The target is bovine interferon beta-2: RSYSLLRFQQRRSLALCQKLLRQLPSTPQHCLEARMDFQMPEEMKQAQQFQKEDAILVIYEMLQQIFNILTRDFSSTGWSETIIEDLLEELYEQMNHLEPIQKEIMQKQNSTMGDTTVLHLRKYYFNLVQYLKSKEYNRCAWTVVRVQILRNFSFLTRLTGYLRE

The starting minibinder is: MDKEFRKDIVDTLAELASTFSLGFGENLEKAKELVKKAAEASDEEFDDAMDEYWDFFFKTMSEPAKKQ

The predicted pose of the binder on its target:
Amino acid sequence: RSYSLLRFQQRRSLALCQKLLRQLPSTPQHCLEARMDFQMPEEMKQAQQFQKEDAILVIYEMLQQIFNILTRDFSSTGWSETIIEDLLEELYEQMNHLEPIQKEIMQKQNSTMGDTTVLHLRKYYFNLVQYLKSKEYNRCAWTVVRVQILRNFSFLTRLTGYLRE
Amino acid sequence: MDKEFRKDIVDTLAELASTFSLGFGENLEKAKELVKKAAEASDEEFDDAMDEYWDFFFKTMSEPAKKQ
Repeated sequence: RSYSLLRFQQRRSLALCQKLLRQLPSTPQHCLEARMDFQMPEEMKQAQQFQKEDAILVIYEMLQQIFNILTRDFSSTGWSETIIEDLLEELYEQMNHLEPIQKEIMQKQNSTMGDTTVLHLRKYYFNLVQYLKSKEYNRCAWTVVRVQILRNFSFLTRLTGYLRE
Repeated sequence: MDKEFRKDIVDTLAELASTFSLGFGENLEKAKELVKKAAEASDEEFDDAMDEYWDFFFKTMSEPAKKQ
């Protein structure tokens, strides 16, 4: 299986996603009381310990969660539906490229570092969604979540570096 | 990492520092230093520079009631 082609495709798509997300308006000066205390799992800073299978499981989970978040009600933001639709399309294509490999990994693995990291990520994303809900999906909560997703893309790009051999 | 991909990431950090400049207040100059550090980082230094920026960003922004 060619991981160099997969890595290139993923990185190109992540760069486009980042550019699309940056085009969404953000005016945080009216949101100074917004909370930004959502911590990524510490494993994300220790990705050099990941095997390629761990990276694929984590990348796949993060893409699914970002997709889920961006399907929620962003009408308060004035964000372009077209930009969001383009983002969702890119995320879906990335997930489609990974899905056959992710299924193989899930069938063959017992407990791994990837599985543990996925569980911690699910808690992180659950907290982000609960925050959006608690703020009734208002513009300020989306401003916080947009920054979180931008950080997520930075880590996703780092993780693609472990898609090797 | 391809230099083109790194440039896009670094541009994102610069945009966030600018967009959230009021939230940084006196810490804005440190945020700008960390963006420059990431821009100038070697391949081996880049991930650490990114961690330093994100840690500083969210630490600075995580206390909204106390930043007044």

All structures and outcomes here reflect how a computer model sees the interface, and none is a laboratory measurement.

Q: In the binder's third helix, W54 rests against the target's L150, R151 and S154. What does W54F do?

A: It is predicted to weaken binding greatly. Of those partners the smaller ring keeps only R151, which suggests that the starting design depends on tryptophan's reach along this target helix. The starting design remains the current lead.

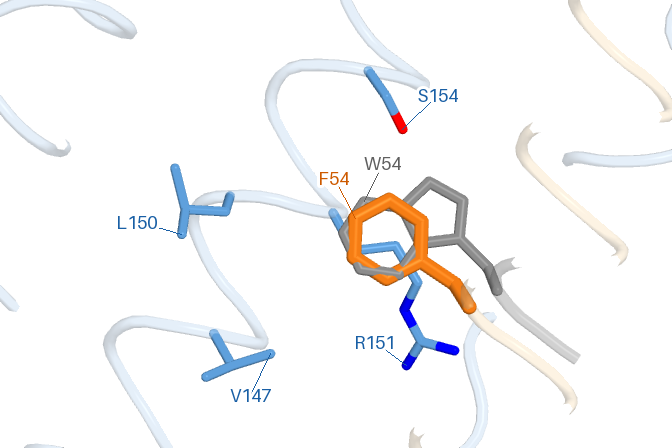
W54F beside target V147, L150, R151 and S154, with the old side chain gray, the new one orange and target residues blue. Here and below, any dashes link polar atoms that lie close in one sampled model; the discussion ignores those that don't recur across predictions.

Q: D8, in the binder's first helix, forms a salt bridge with target K19. How does D8F fare?

A: It ranks worse and is dropped. The ring lies against target Q18, K19 and R22, and its backbone hydrogen-bonds to R22. However, the bridge to K19 goes, as does one between binder E15 and target R146. A bulky hydrophobic group may be a poor match for this polar patch.

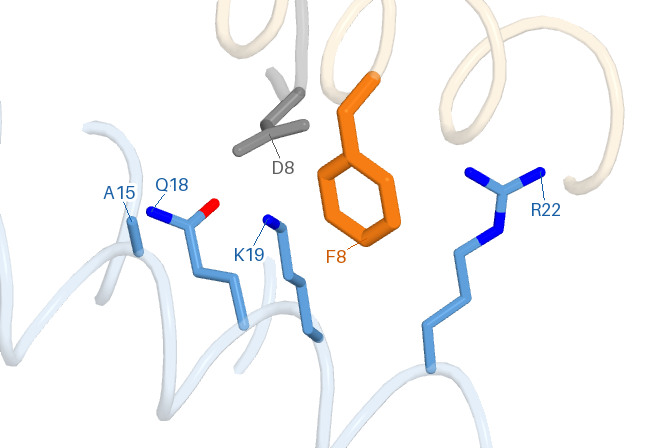
D8F with target A15, Q18, K19 and R22.

Q: Binder D8 pairs with target K19, binder E15 with target R22 and R146, and binder F20 touches target P28, T143 and V147. What about D8Y+E15D+F20W?

A: The combination is predicted to impair binding and is set aside. Tyrosine hydrogen-bonds to the target backbone at Q18 and K19, and tryptophan adds target R35 and V144, but the shorter aspartate loses both of its salt bridges. Lost charge pairing could explain the result, though no single mutation can be blamed.

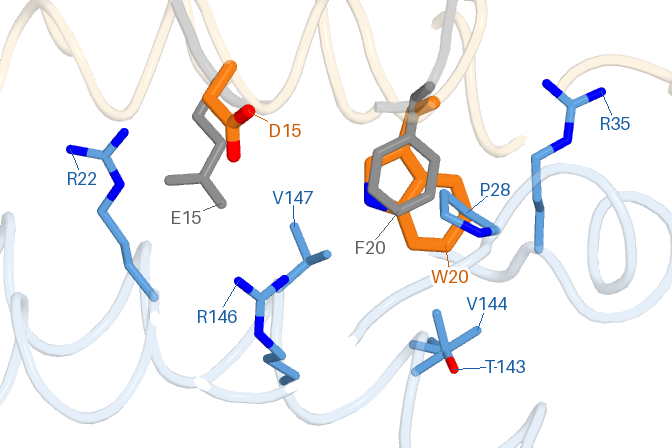
F20W and E15D with target R22, P28, R35, T143, V144, R146 and V147.

Q: Near the start of the first helix, binder F5 leans on target R11, R12 and A15. What happens with F5L?

A: Binding is predicted to strengthen, and this becomes the current lead. Leucine keeps target R11 and A15 and trades R12 for T157. The smaller, branched side chain may fit more easily between these two helical stretches of the target.

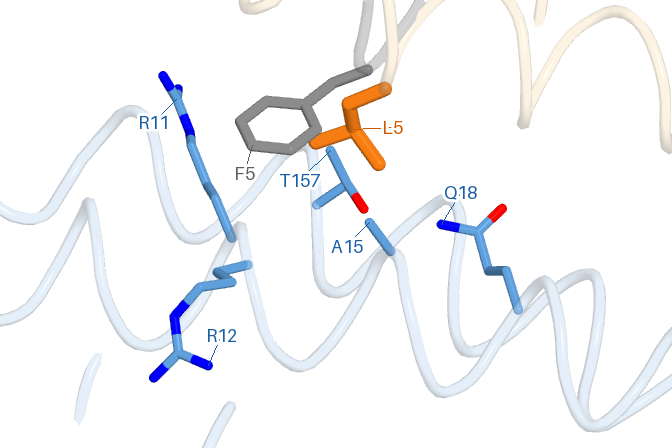
F5L among target R11, R12, A15, Q18 and T157.

Q: Binder T12 now touches target R22 and L150, binder F20 touches target P28, M36 and V147, and binder S62 hydrogen-bonds to the backbone of M36. How does T12Y+F20T+S62Y compare?

A: It ranks far worse and is discarded. The binder can no longer be placed reliably, so its new contacts cannot be interpreted. Crowding by the tyrosines and loss of the F20 ring are both possible causes.

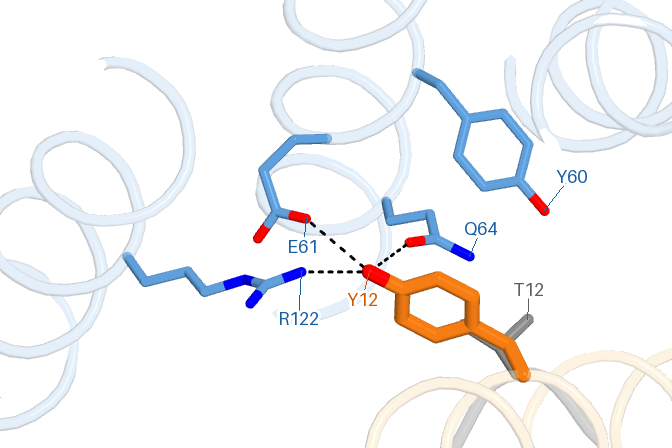
T12Y, with the old binder laid onto the new pose, near target Y60, E61, Q64 and R122.

Q: L16, in the binder's first helix, sits against target V147 and L150. What follows from L16A?

A: A large loss of binding is predicted, so leucine stays. Alanine only grazes those two residues, and binder E15 loses its salt bridge to target R22. Shortening the side chain probably leaves a hydrophobic patch poorly covered.

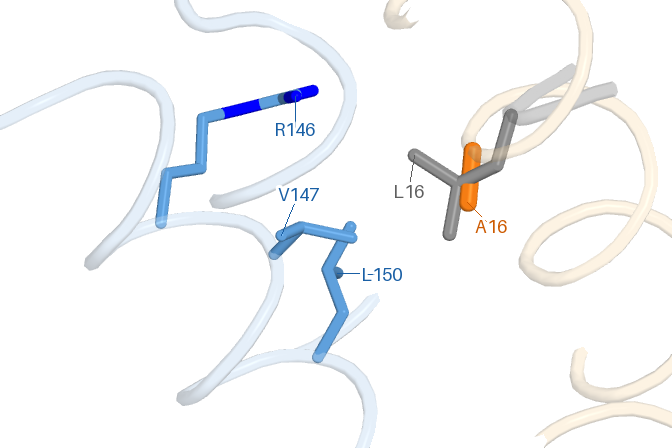
L16A facing target R146, V147 and L150.

Q: In the third helix, binder D47 meets target R158 through packing, a salt bridge and a backbone hydrogen bond. What is the effect of D47L?

A: The mutation is predicted to weaken binding, and the current lead stands. Leucine preserves the packing and the backbone bond but cannot pair with the charge. Here it finds no new partner, so the bridge seems to be given up for too little.

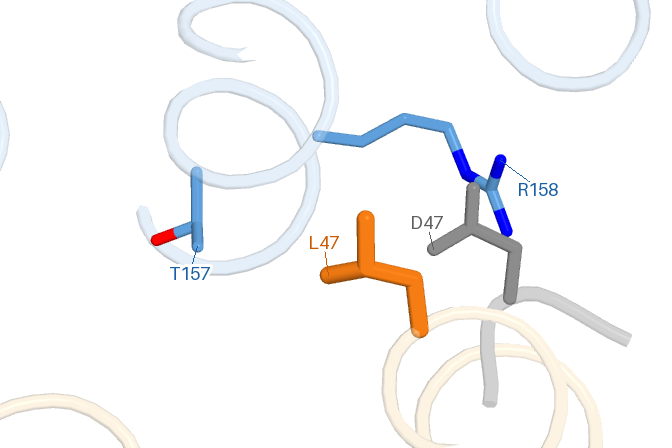
D47L next to target T157 and R158.

Q: Binder M50, also in the third helix, just brushes target S154 and R158. Where does M50V rank?

A: Slightly better, and it joins F5L in the current lead. Valine is equally peripheral, so its own contacts do not explain the gain. Elsewhere binder D8 takes over the salt bridge to target R22 from binder E15, and binder I9 reaches target S154, perhaps reflecting a small resettling of the helices.

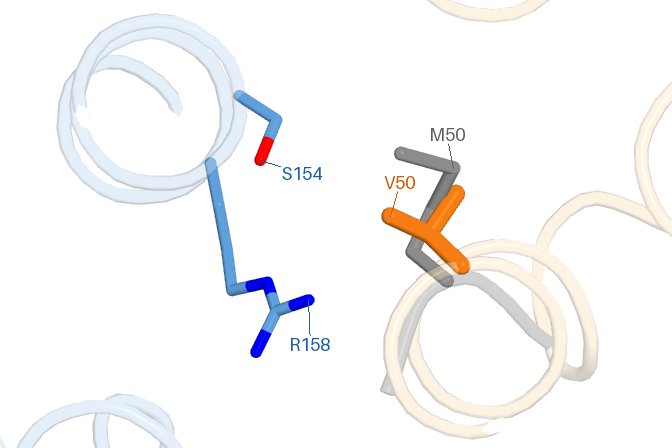
M50V near target S154 and R158.

Q: From the first helix, binder I9 contacts target S154 and T157. What does I9F bring?

A: It is predicted to impair binding, leaving the current lead unchanged. The ring keeps both partners and adds target Q18 and F153, yet target R22 loses its salt bridge with binder D8 and its hydrogen bond with binder T12. Binder E15 also parts from target R146. With these neighbors, the extra packing may not repay the disturbed polar contacts.

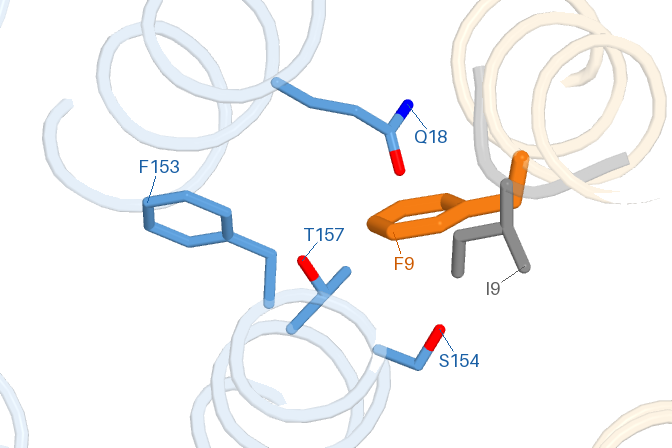
I9F with target Q18, F153, S154 and T157.

Q: Binder F20 covers target P28 and V147, binder F58 lies against target M36, V147, Q148 and R151, and binder S62 skims target M36 and D37. What comes of F20M+F58Y+S62M?

A: Predicted binding weakens sharply, and none of the mutations is kept. The binder shifts, leaving its M20 without a steady partner. Tyrosine turns to target F38 and the M36 backbone, while binder M62 settles on target V144 and V147. Losing the packing of both phenylalanines is a plausible cause, but the effects cannot be separated.

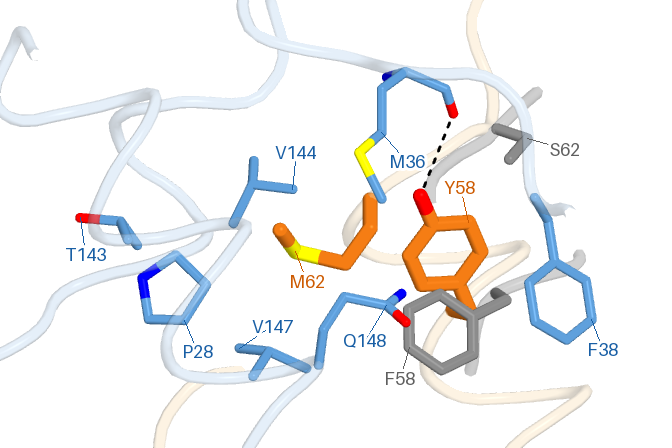
F58Y and S62M with target P28, M36, F38, T143, V144, V147 and Q148.

Q: What if binder S62, in light contact with the target loop at M36 and D37, changes alone, as S62N?

A: The design ranks about the same, and serine is retained. Asparagine touches both residues and hydrogen-bonds to the M36 backbone. Such a bond at the edge of the interface may do little more than replace one with water.

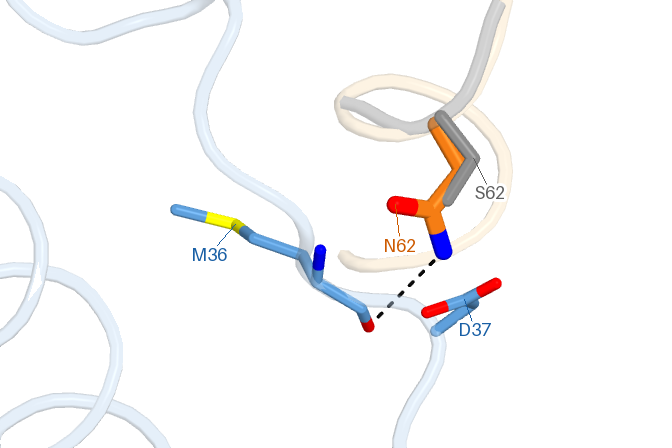
S62N beside target M36 and D37.

Q: Binder D8 bridges to target K19 and R22, binder I9 touches target S154 and T157, and binder D47 bridges to target R158. How does D8A+I9F+D47L do?

A: Together they are predicted to improve binding, and all three enter the current lead. Alanine nestles against target A15 and Q18 and keeps the backbone bond to R22. Phenylalanine spans target Q18, F153, S154 and T157, while leucine reaches T157 as well as R158. Binder D11 now supplies a salt bridge to target R22.

I9F and D47L each rank worse alone, so their value appears to depend on their surroundings. A small residue at binder position 8 may let the larger groups settle, but D8A is not tested by itself and cannot take the credit.

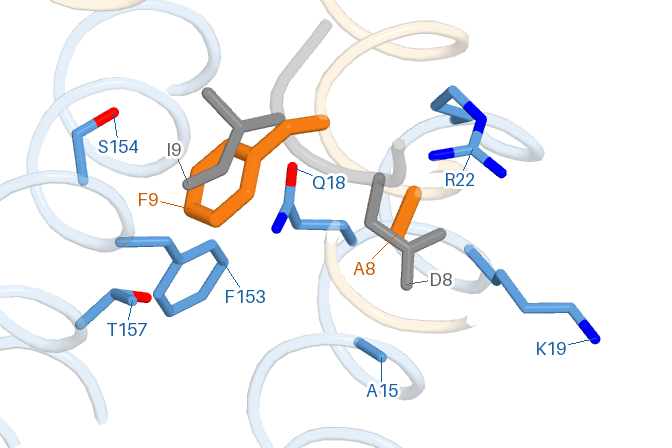
D8A and I9F among target A15, Q18, K19, R22, F153, S154 and T157.

Q: Binder T19, late in the first helix, lies against the target loop at S26 and P28. What does T19E change?

A: Predicted binding is essentially level, so threonine stays. Glutamate keeps target P28, hydrogen-bonds to S26 and forms a salt bridge with R146. Binder E15 loses its own bridge to that arginine, so one charge pair probably just replaces another.

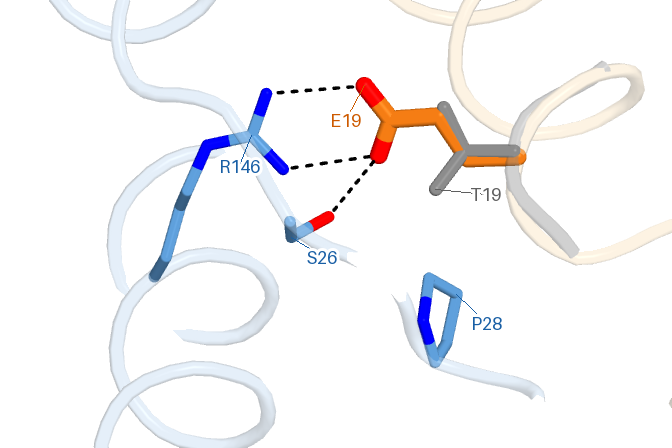
T19E with target S26, P28 and R146.

Q: Binder W54 now contacts target V147, L150 and R151 and hydrogen-bonds to S154. What is the result of W54D?

A: It is predicted to impair binding severely and is rejected. No dependable placement of the binder emerges. A short, charged side chain presumably cannot cover the hydrophobic surface of target V147 and L150, even with an arginine nearby.

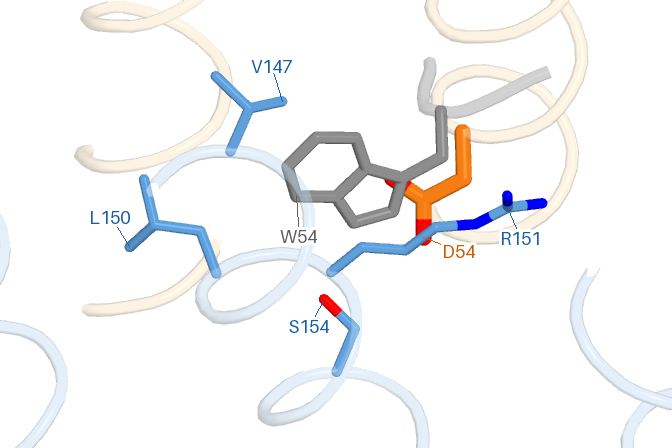
W54D with target V147, L150, R151 and S154.

Q: Starting from that same tryptophan, on target V147, L150, R151 and S154, how does W54F fare in the current lead?

A: It ranks about even, and tryptophan is kept. Phenylalanine holds both target L150 and R151, whereas in the first round it holds only R151, and binder L16 regains target V147. The surrounding interface seems to compensate for the smaller ring in a way the starting design does not.

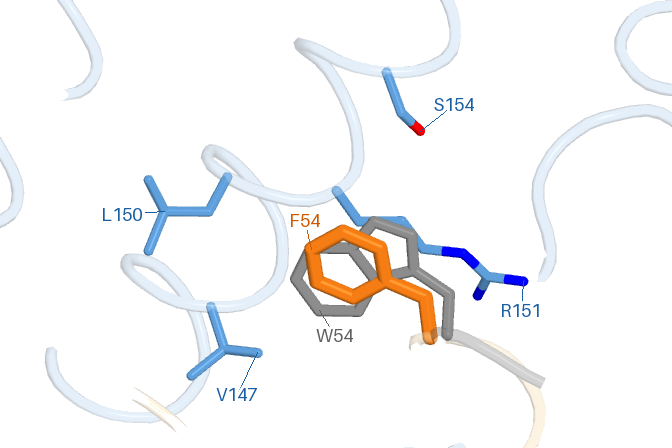
W54F facing target V147, L150, R151 and S154.

Q: With binder T19 resting on target S26 and P28, what does T19H do?

A: Little change in binding is predicted, and the mutation is not adopted. Histidine keeps target P28 and hydrogen-bonds to the backbone of S26, while binder L16 loses touch with target L150. This loop-facing position appears to accept quite different polar side chains.

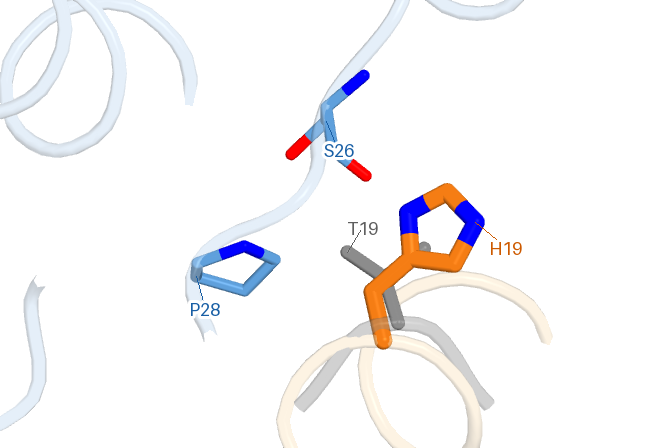
T19H beside target S26 and P28.

Q: Which design ranks best overall?

A: The one carrying F5L+D8A+I9F+D47L+M50V, which ranks far better than the start and has a confidently predicted interface: MDKELRKAFVDTLAELASTFSLGFGENLEKAKELVKKAAEASDEEFLDAVDEYWDFFFKTMSEPAKKQ

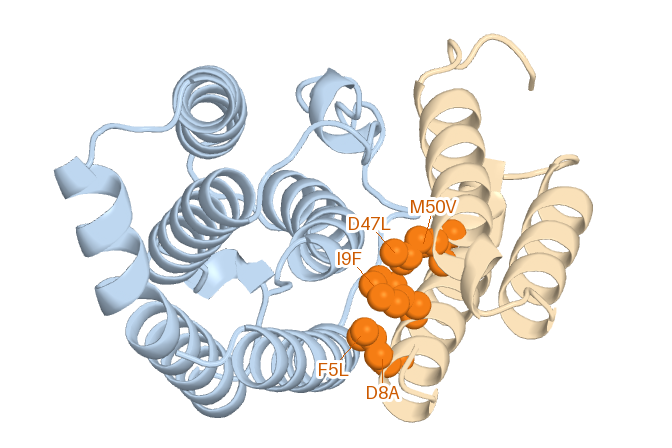
The whole final complex, with the target pale blue, the binder pale orange and side chains that differ from the start as orange spheres.

Q: What does this target want from a binder?

A: The predictions favor hydrophobic cover for the target helix around V147, L150 and R151 and the nearby loop residues P28 and M36. The binder supplies it with leucine at 16 and aromatic rings at 20, 54 and 58. Tryptophan is the safer choice at 54, since phenylalanine matches it in only one of two settings. Support for the phenylalanines at 20 and 58 is less direct, coming from their contacts and from combined mutations.

Toward target A15, Q18, F153 and T157, the predictions favor leucine at binder position 5, along with alanine at 8, phenylalanine at 9 and leucine at 47 taken as a set. Valine at 50 helps slightly. Polar contacts border this packing in the best design: binder T12 hydrogen-bonds to target Q18 and R22, binder D11 pairs with target R22, binder E15 with target R146, and binder D48 and D51 with target R158. Binder positions 19 and 62 tolerate the single polar replacements tried, without clear benefit.

The predictions argue against trimming binder position 16 to alanine, putting aspartate at 54, placing an aromatic ring at 8, or giving up salt bridges with nothing to compensate for them.